A helical minibinder against phosphatidylethanolamine-binding protein

The starting design was an 80-residue minibinder that laid two helices against a surface of loops on its target, phosphatidylethanolamine-binding protein. All structures and binding effects described here were computed and would need confirming by experiment.

Target sequence: MAWSLSSSAFENDGEIPKKHTCDGEDVSPPLSWEAAPEEAKELALICDDPDAPVGTFTHWVIWGMSPKLRSLPEAIPDMESPFAMAGSSQGKNDFGKIGYGGPCPPRGAPHHYHFRLYALDTATDLKPGSSKAELLKAMEGHIVARAELVGLYGRK

Starting binder sequence: DDDDETPEERRRRRARKRAEKLLYQGRVFKESLEKSDALDPNDPEDREILDQILENAAAFIERVEEFLRNLDGDDPPPEV

This is the structural model for those sequences.
């Protein structure tokens, strides 16, 4: 049926804990998923916020993950190649930094933060530090499964 | 208060803040990976990968600890 993405830190449509936001340690949340389809050769994940006033805001771009992986631990280091974890690479977010940048919305209604996991039937061969746009282009026509987890965060 | 800071003081403060975050991330990541089921420790191939990742994380933590010990020196901050 559907491939699913979950977190032990928050439920789908639930509130993202401050630990994973600019109001806390600002580290990536733990994520878990079921086994990818057998044809998958690479996993990628994008976190973005379509509710940002300037248009969709990219919080995290990570790719090159082994299709054998079933989870990412929390606090993935802000590095282009975090400990060579299964070949993983991270790109620039819209804060201008490598890796995860957590929710930091303006005061007002909570924003929706979409964590999207993709299983790809090809290797992207993208250089570490590549953009969301470059990753999306590399994935075009190669996505064999996808999953989404949505978290909410608002600042008073 | 930020207006009272010299550019050199700002660079040192930002470098320290970044290094402290990377150290926190490295320690939490390593501990979390040791407990996770992301890789099967009973599968020999997964075991080798897991051991390599943990070794790399330990080495990185040590480099960041050394950077923090040396931050008050004259050396430029390393890239990590």
């Amino acid at each position: 049926m559907a491939w699913s993405l979950s977190s032990s830190a928050f439920e789908n449509d639930g509130e993202i804990p401050k630990k994973h936001t600019c109001d806390g340690e600002d580290v990536s949340p733990p994520l878990s998923w079921e086994a990818a389809p057998e044809e998958a050769k690479e996993l990628a994940l994008i976190c973005d916020d379509p509710d940002a006033p300037v248009g969709t805001f990219t919080h995290w771009v990570i790719w090159g993950m082994s299709p054998k992986l079933r989870s990412l631990p929390e606090a993935i280091p802000d590095m282009e190649s975090p400990f060579a974890m299964a070949g993983s690479s991270q790109g620039k977010n819209d804060f201008g930094k490598i890796g995860y940048g957590g929710p930091c919305p303006p005061r007002g209604a909570p924003h929706h933060y979409h964590f999207r996991l993709y299983a790809l039937d090809t290797a992207t061969d993208l250089k570490p530090g590549s953009s969301k746009a470059e990753l999306l282009k590399a994935m075009e026509g190669h996505i064999v499964a996808r999953a989404e987890l949505v978290g909410l965060y608002g600042r008073k | 208060d930020d207006d009272d800071e010299t550019p050199e003081e700002r660079r040192r403060r930002r470098a320290r803040k970044r290094a402290e975050k990377l150290l926190y991330q490295g320690r939490v990541f390593k501990e979390s990976l040791e407990k996770s089921d992301a890789l099967d420790p009973n599968d020999p191939e997964d075991r080798e990968i897991l051991d390599q990742i943990l070794e790399n994380a330990a080495a990185f933590i040590e480099r960041v600890e050394e950077f923090l010990r040396n931050l008050d020196g004259d050396d430029p901050p390393p890239e990590v």

The binder's first helix made most of the contacts. Its Phe29 lay among the target's Pro73, Ile76, Pro77, Phe83 and Met85, its Gln25 hydrogen-bonded to target Ile76 and Asp78, and its Lys21 formed salt bridges with target Asp26 and Asp78. From the second helix, Ile53 rested on target Met85, while Ala57 and Phe60 covered target Phe83. Each variant was made from the best design so far, called the baseline, and every replacement was in the binder.

S36H changed a loop serine that only grazed target Ser71. The predicted outlook for binding was negative, and the baseline stood. His36 found no lasting partner on the target, so the larger ring apparently offered nothing in return for the small contact it gave up.

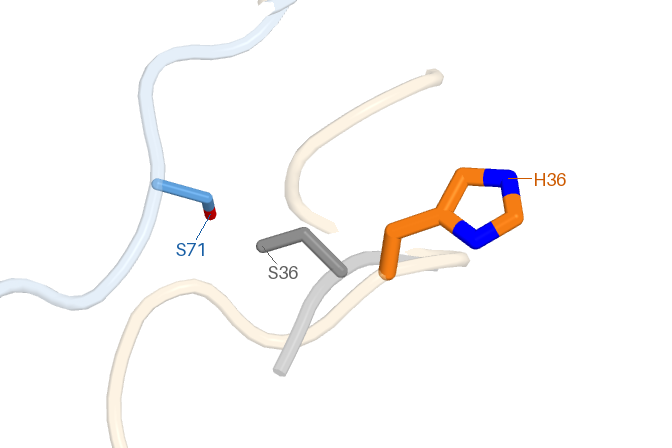
S36H beside target Ser71, with the old side chain in gray, the new one in orange and the target in blue. Dashes in these pictures mark polar contacts in a single prediction; only those that persist from model to model count as bonds in the text.

F29I+I53H replaced both the phenylalanine in the target's hydrophobic patch and the isoleucine on target Met85. The pair was predicted to weaken binding greatly and was dropped. No reliable bound arrangement emerged, so new contacts could not be read. Losing the aromatic ring, putting a polar group beside methionine, or both may have been responsible.

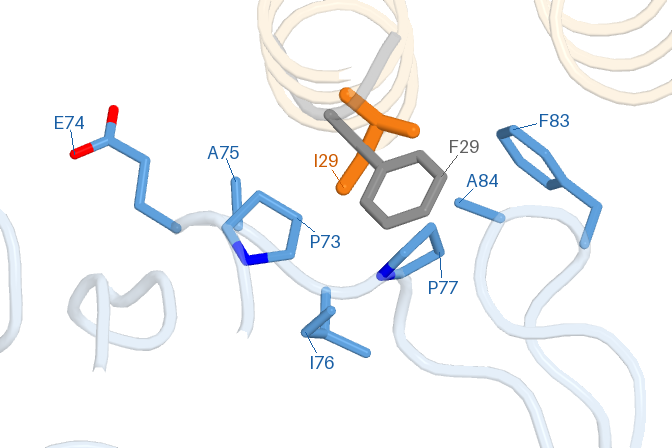
F29I with target Pro73, Ile76, Pro77, Phe83 and their neighbors.

Q25A+E65K removed the glutamine that hydrogen-bonded to target Ile76 and Asp78, and reversed a charge that had no steady target contact. Its computed binding was judged far worse than the baseline's. Ala25 merely brushed target Val27 and Ala75, Lys65 stayed free, and binder Lys21 lost its bonds to the target's Asp26 backbone and Asp78. The missing amide seemed the likelier cause, although it was not tested alone.

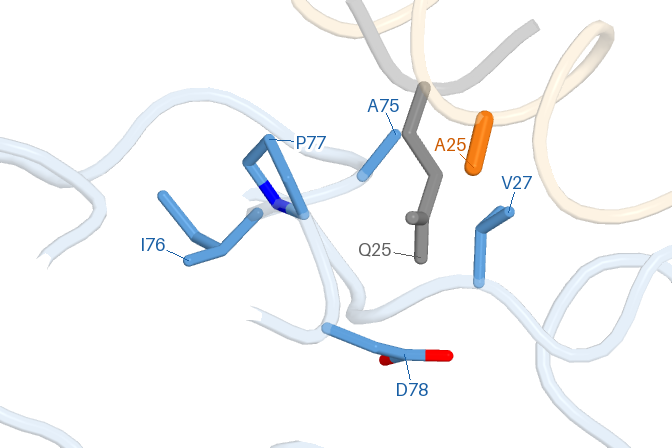
Q25A with target Val27, Ala75, Ile76, Pro77 and Asp78.

S36T added a methyl group to the loop serine that lightly touched target Ser71. On its introduction, the prediction was looser binding. Like histidine, threonine made no steady contact. The loop may prefer a small, unbranched residue here, though so faint a contact explained little of either loss.

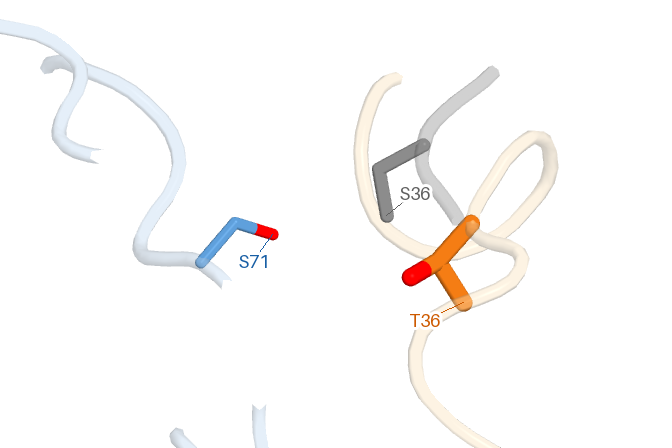
S36T beside target Ser71.

R18K+F60W altered an arginine that skimmed target Asp78 and a phenylalanine lying on target Met79 and Phe83. With this pair, the binder was expected to grip the target less well. Lys18 had no steady contact, Trp60 kept the old ring's partners, and binder Glu45 gained a salt bridge to target Lys68. The larger ring reached nothing new, but the loss could not be assigned to either replacement.

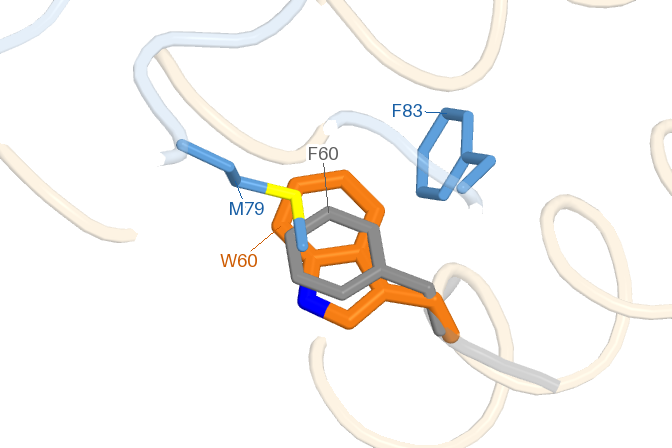
F60W with target Met79 and Phe83.

Y24F+D37S took the hydroxyl from a tyrosine resting on target Glu25 and Val27, and the charge from a loop aspartate just touching target Ser71. In the prediction, this seemed to hurt binding. Both new residues kept the contacts of the old ones, which left the decline unexplained.

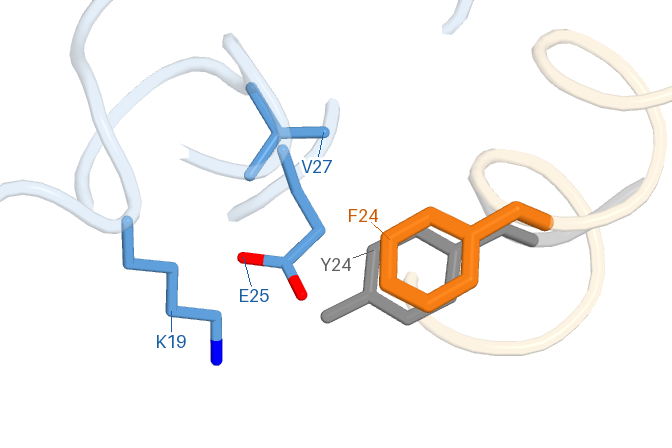
Y24F with target Lys19, Glu25 and Val27.

G26M+F60L put a long side chain on a first-helix glycine that had no steady contact, and shrank the residue covering target Met79 and Phe83. The computed outlook was unfavorable. Met26 reached target Pro77, but Leu60 held only Met79, and binder Ala57 also parted from target Phe83. Uncovering that ring may have outweighed anything the methionine added.

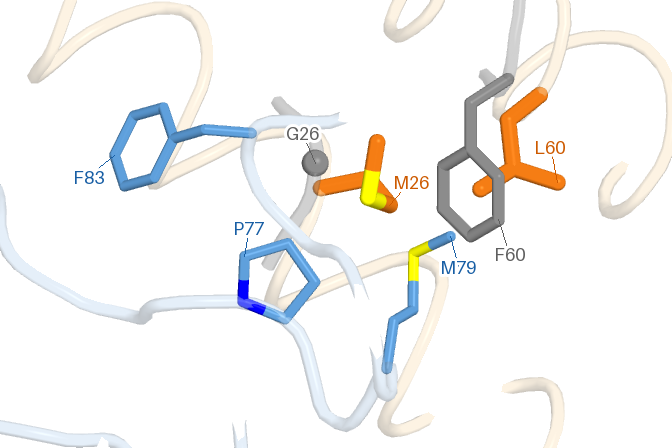
G26M+F60L with target Pro77, Met79 and Phe83.

R63K exchanged one positive residue for another at a second-helix position with no lasting target contact. It was predicted to leave binding essentially unchanged and was not kept. Lys63 also stayed clear of the target. A salt bridge appeared between binder Glu45 and target Lys68, without evident benefit.

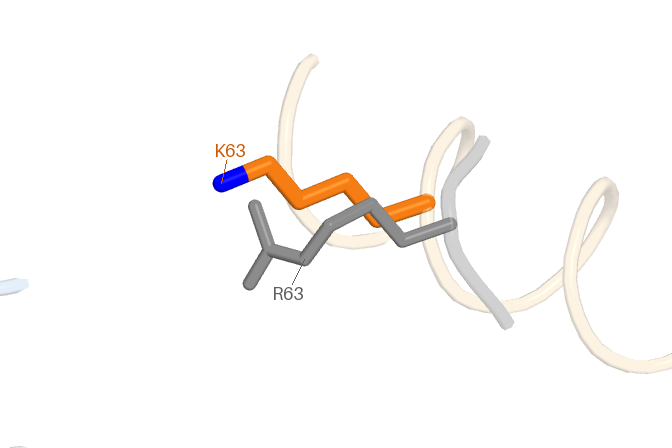
R63K, with no target residue near enough to be drawn.

G26S gave a small side chain to the first-helix glycine, which had no steady partner. Its modelled binding was judged better, and the variant became the baseline. Ser26 settled against target Phe83, binder Leu22 reached target Met79, and binder Asp43 formed a salt bridge with target Lys68. Serine probably filled a small gap beside the aromatic ring, and replacing a flexible glycine may also have steadied the helix.

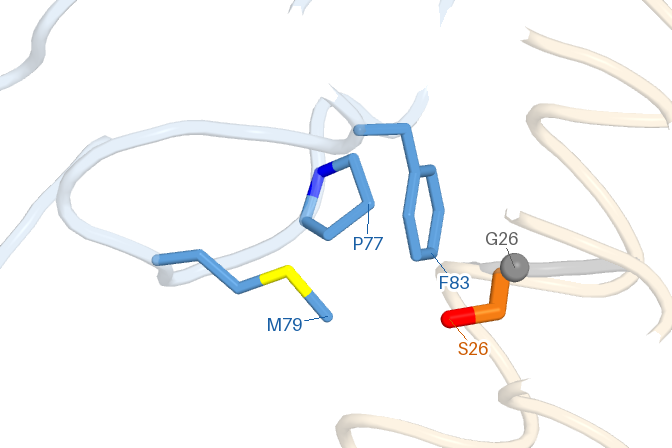
G26S with target Pro77, Met79 and Phe83.

V28N+D43Q, made with Ser26 in place, changed a valine lying on target Glu74 and Ala75 and the loop aspartate paired with target Lys68. Introducing it gave much looser predicted binding. Asn28 kept the valine's partners and added a hydrogen bond to Glu74, but Gln43 lost the salt bridge, and binder Lys21, Leu22 and Leu33 each lost some packing. New polar contacts apparently could not make up for a poorer fit, whichever replacement caused it.

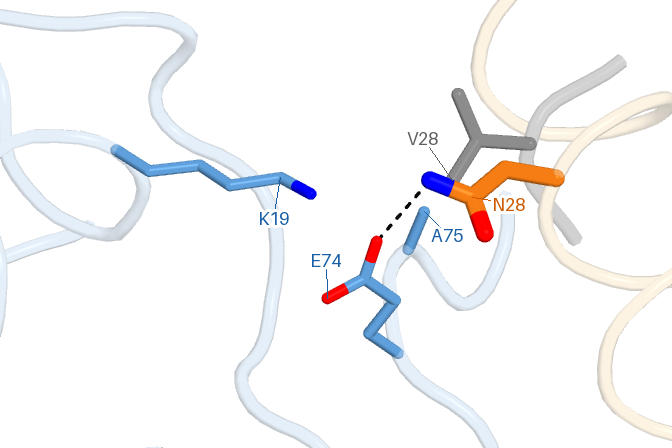
V28N with target Lys19, Glu74 and Ala75.

E20K reversed the charge of a first-helix residue that made no steady target contact. With it, the binder was expected to grip about as well as before, and the baseline stayed. Lys20 remained unengaged, while target Lys68 traded binder Asp43 for Glu45, plausibly an even exchange.

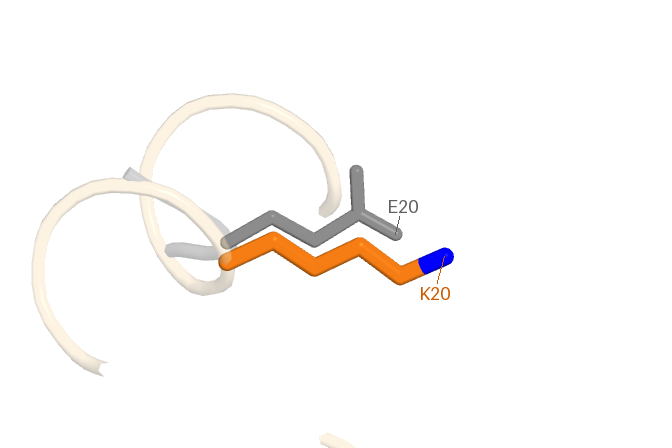
E20K, with no target residue close enough to appear.

S32Y+L33I replaced two first-helix neighbors that both leaned on target Pro73. The pair appeared to hurt modelled binding severely. Tyr32 stayed on the proline and hydrogen-bonded to target Ser71, but Ile33 lost contact and binder Tyr24 came off target Glu25. Bulk at position 32 or branching near the backbone at position 33 may have unseated the helix.

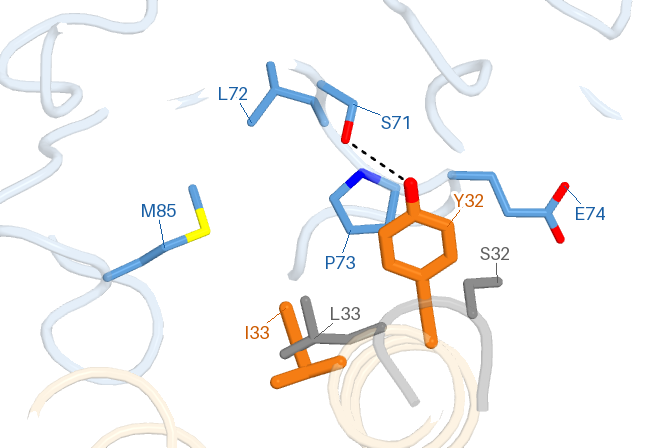
S32Y+L33I with target Ser71, Leu72, Pro73, Glu74 and Met85.

F29L+S32E changed the phenylalanine in the hydrophobic patch and the serine against target Pro73. The predicted outlook was strongly negative. Leu29 retained target Pro73, Pro77 and Phe83 but no longer reached Ile76 or Met85, while Glu32 stayed on Pro73. Leucine probably filled the patch less completely, though a new charge beside the proline could also have been costly.

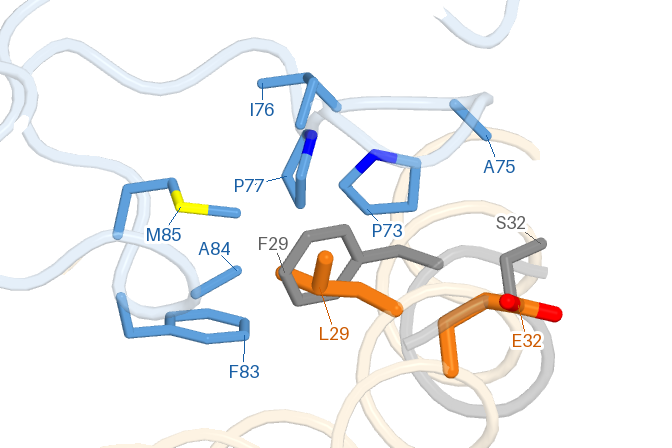
F29L+S32E with target Pro73, Ile76, Pro77, Phe83, Met85 and nearby residues.

K21H+N56V replaced the lysine bridging target Asp26 and Asp78, and a second-helix asparagine lying on target Phe83. It left computed binding about the same and was not carried forward. His21 made only a hydrogen bond to target Asp78, and Val56 stayed on Phe83. Either the salt bridges mattered little, as is common near solvent, or the more hydrophobic valine offset their loss.

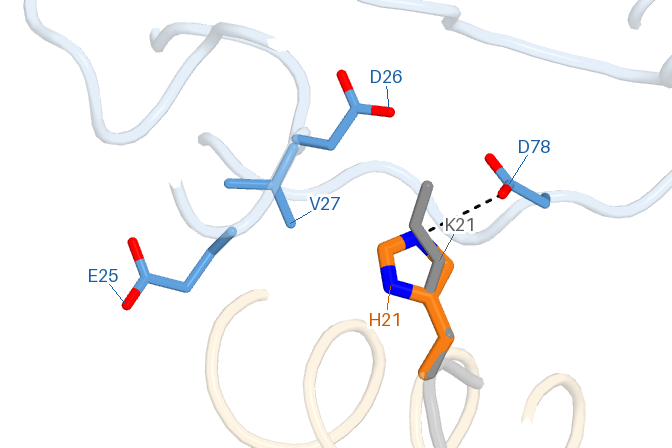
K21H with target Glu25, Asp26, Val27 and Asp78.

Q25H changed only the glutamine that lay against target Pro77 and hydrogen-bonded to both the backbone and side chain of target Asp78. Against the baseline, its predicted binding was judged far worse. His25 rested on target Val27 instead, and binder Lys21 lost its hold on target Asp26. A rigid ring apparently could not reproduce the reach and geometry of glutamine's amide, which donates and accepts hydrogen bonds at the end of a flexible chain.

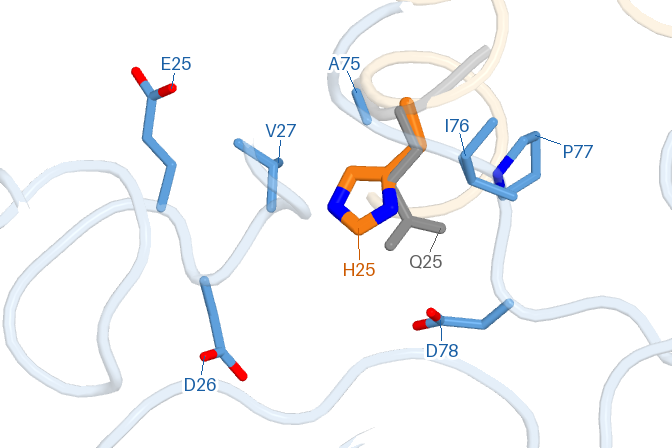
Q25H with target Asp26, Val27, Pro77, Asp78 and their neighbors.

I53W greatly enlarged the second-helix residue on target Met85. Once it was introduced, the modelled binding was looser. Trp53 touched target Leu69, Ala84 and Met85 and hydrogen-bonded to the Ala84 backbone, but binder Leu33 left target Pro73 and binder Lys21 lost its packing against target Asp26. The indole may have won its own contacts at the expense of the first helix.

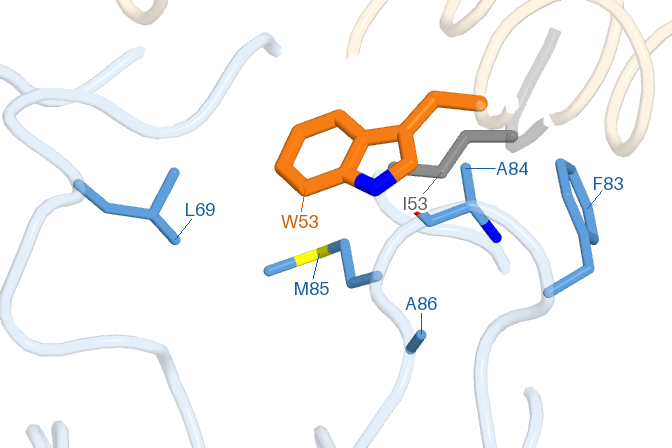
I53W with target Leu69, Phe83, Ala84, Met85 and Ala86.

Q25R+L39V replaced the glutamine bonded to target Asp78 and a loop leucine resting on target Leu69. With these, the binder was predicted to grip far worse, and it could not be placed on the target with confidence. Although arginine could in principle pair with aspartate, the result agreed with the other losses of Gln25. A contribution from Val39 could not be excluded.

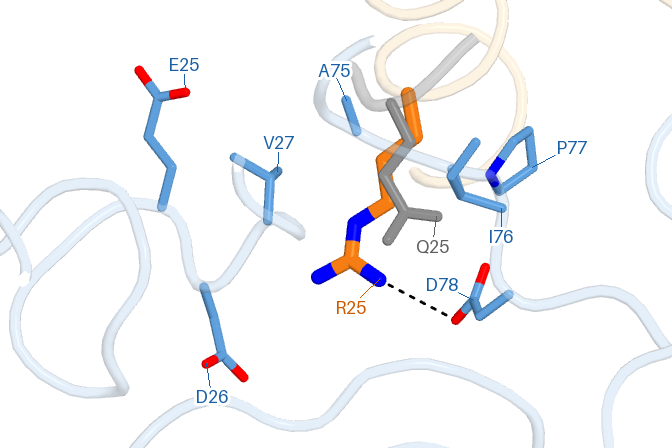
Q25R with target Asp26, Ile76, Pro77, Asp78 and surrounding residues.

L33F+I53T enlarged the leucine on target Pro73 and made the isoleucine on target Met85 smaller and more polar. The pair seemed to help predicted binding and became the baseline. Phe33 spanned target Pro73 and Met85, while Thr53 still touched Met85. Binder Leu39 and Glu45 engaged target Lys68, and binder Ile49 reached target Ala86, although binder Lys21 and Ser32 lost some packing. The smaller threonine may have made room for the ring, but neither replacement was tested alone.

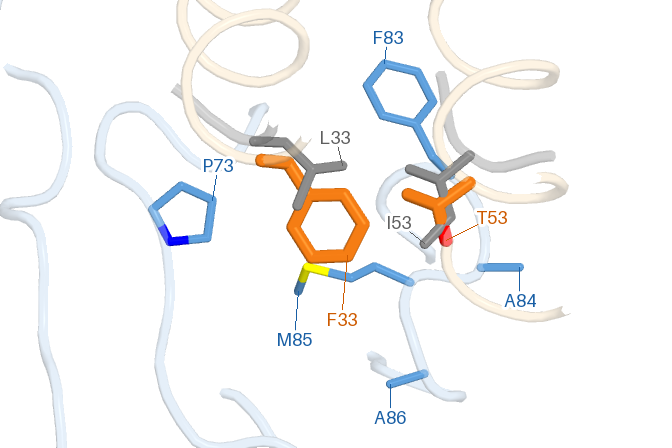
L33F+I53T with target Pro73, Phe83, Ala84, Met85 and Ala86.

The best design overall therefore carried G26S+L33F+I53T. It was predicted to bind far better than the starting design, and its interface was modelled with confidence.

Final binder sequence: DDDDETPEERRRRRARKRAEKLLYQSRVFKESFEKSDALDPNDPEDREILDQTLENAAAFIERVEEFLRNLDGDDPPPEV

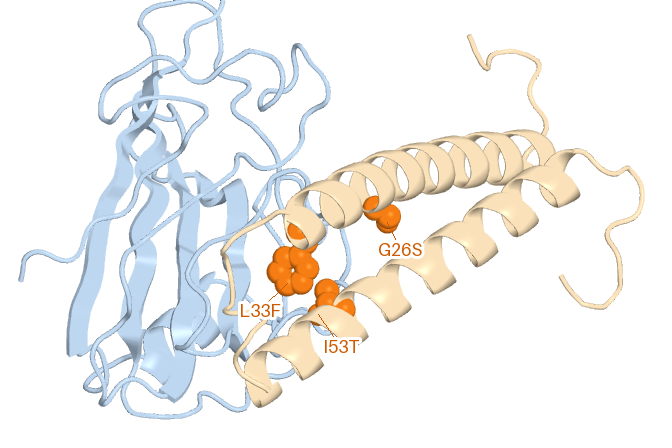
The whole final complex, with the target in pale blue, the binder in pale orange and the side chains changed by G26S+L33F+I53T as orange spheres.

Taken together, the predictions favored a binder that covered the target's hydrophobic patch and hydrogen-bonded to the loop at its edge. Glutamine at binder position 25, bonded to target Asp78, was the clearest requirement, since every variant without it fared far worse. Phenylalanine at position 29 appeared similarly important, although it was only ever replaced alongside another residue. Around these, the favored binder had a small serine at 26 against target Phe83, an aromatic ring at 33 together with a compact threonine at 53 over target Met85, and phenylalanine at 60 on target Met79 and Phe83. It also kept Tyr24, Val28 and the serines at 32 and 36.

Charge played a less certain part. Binder Lys21 faced target Asp26 and Asp78, and binder Asp43, Glu45 and Asp46 gathered around target Lys68, but salt bridges came and went without reliably shifting predicted binding. The single replacements at positions 20 and 63, off the interface, made little difference. The predictions argued against tryptophan at 53 and larger residues at 36 and, on the weaker evidence of paired replacements, against aliphatic residues at 29, bulk or charge at 32 and resizing the ring at 60. They favored filling small gaps while keeping Gln25 and Phe29 seated over simply adding contacts.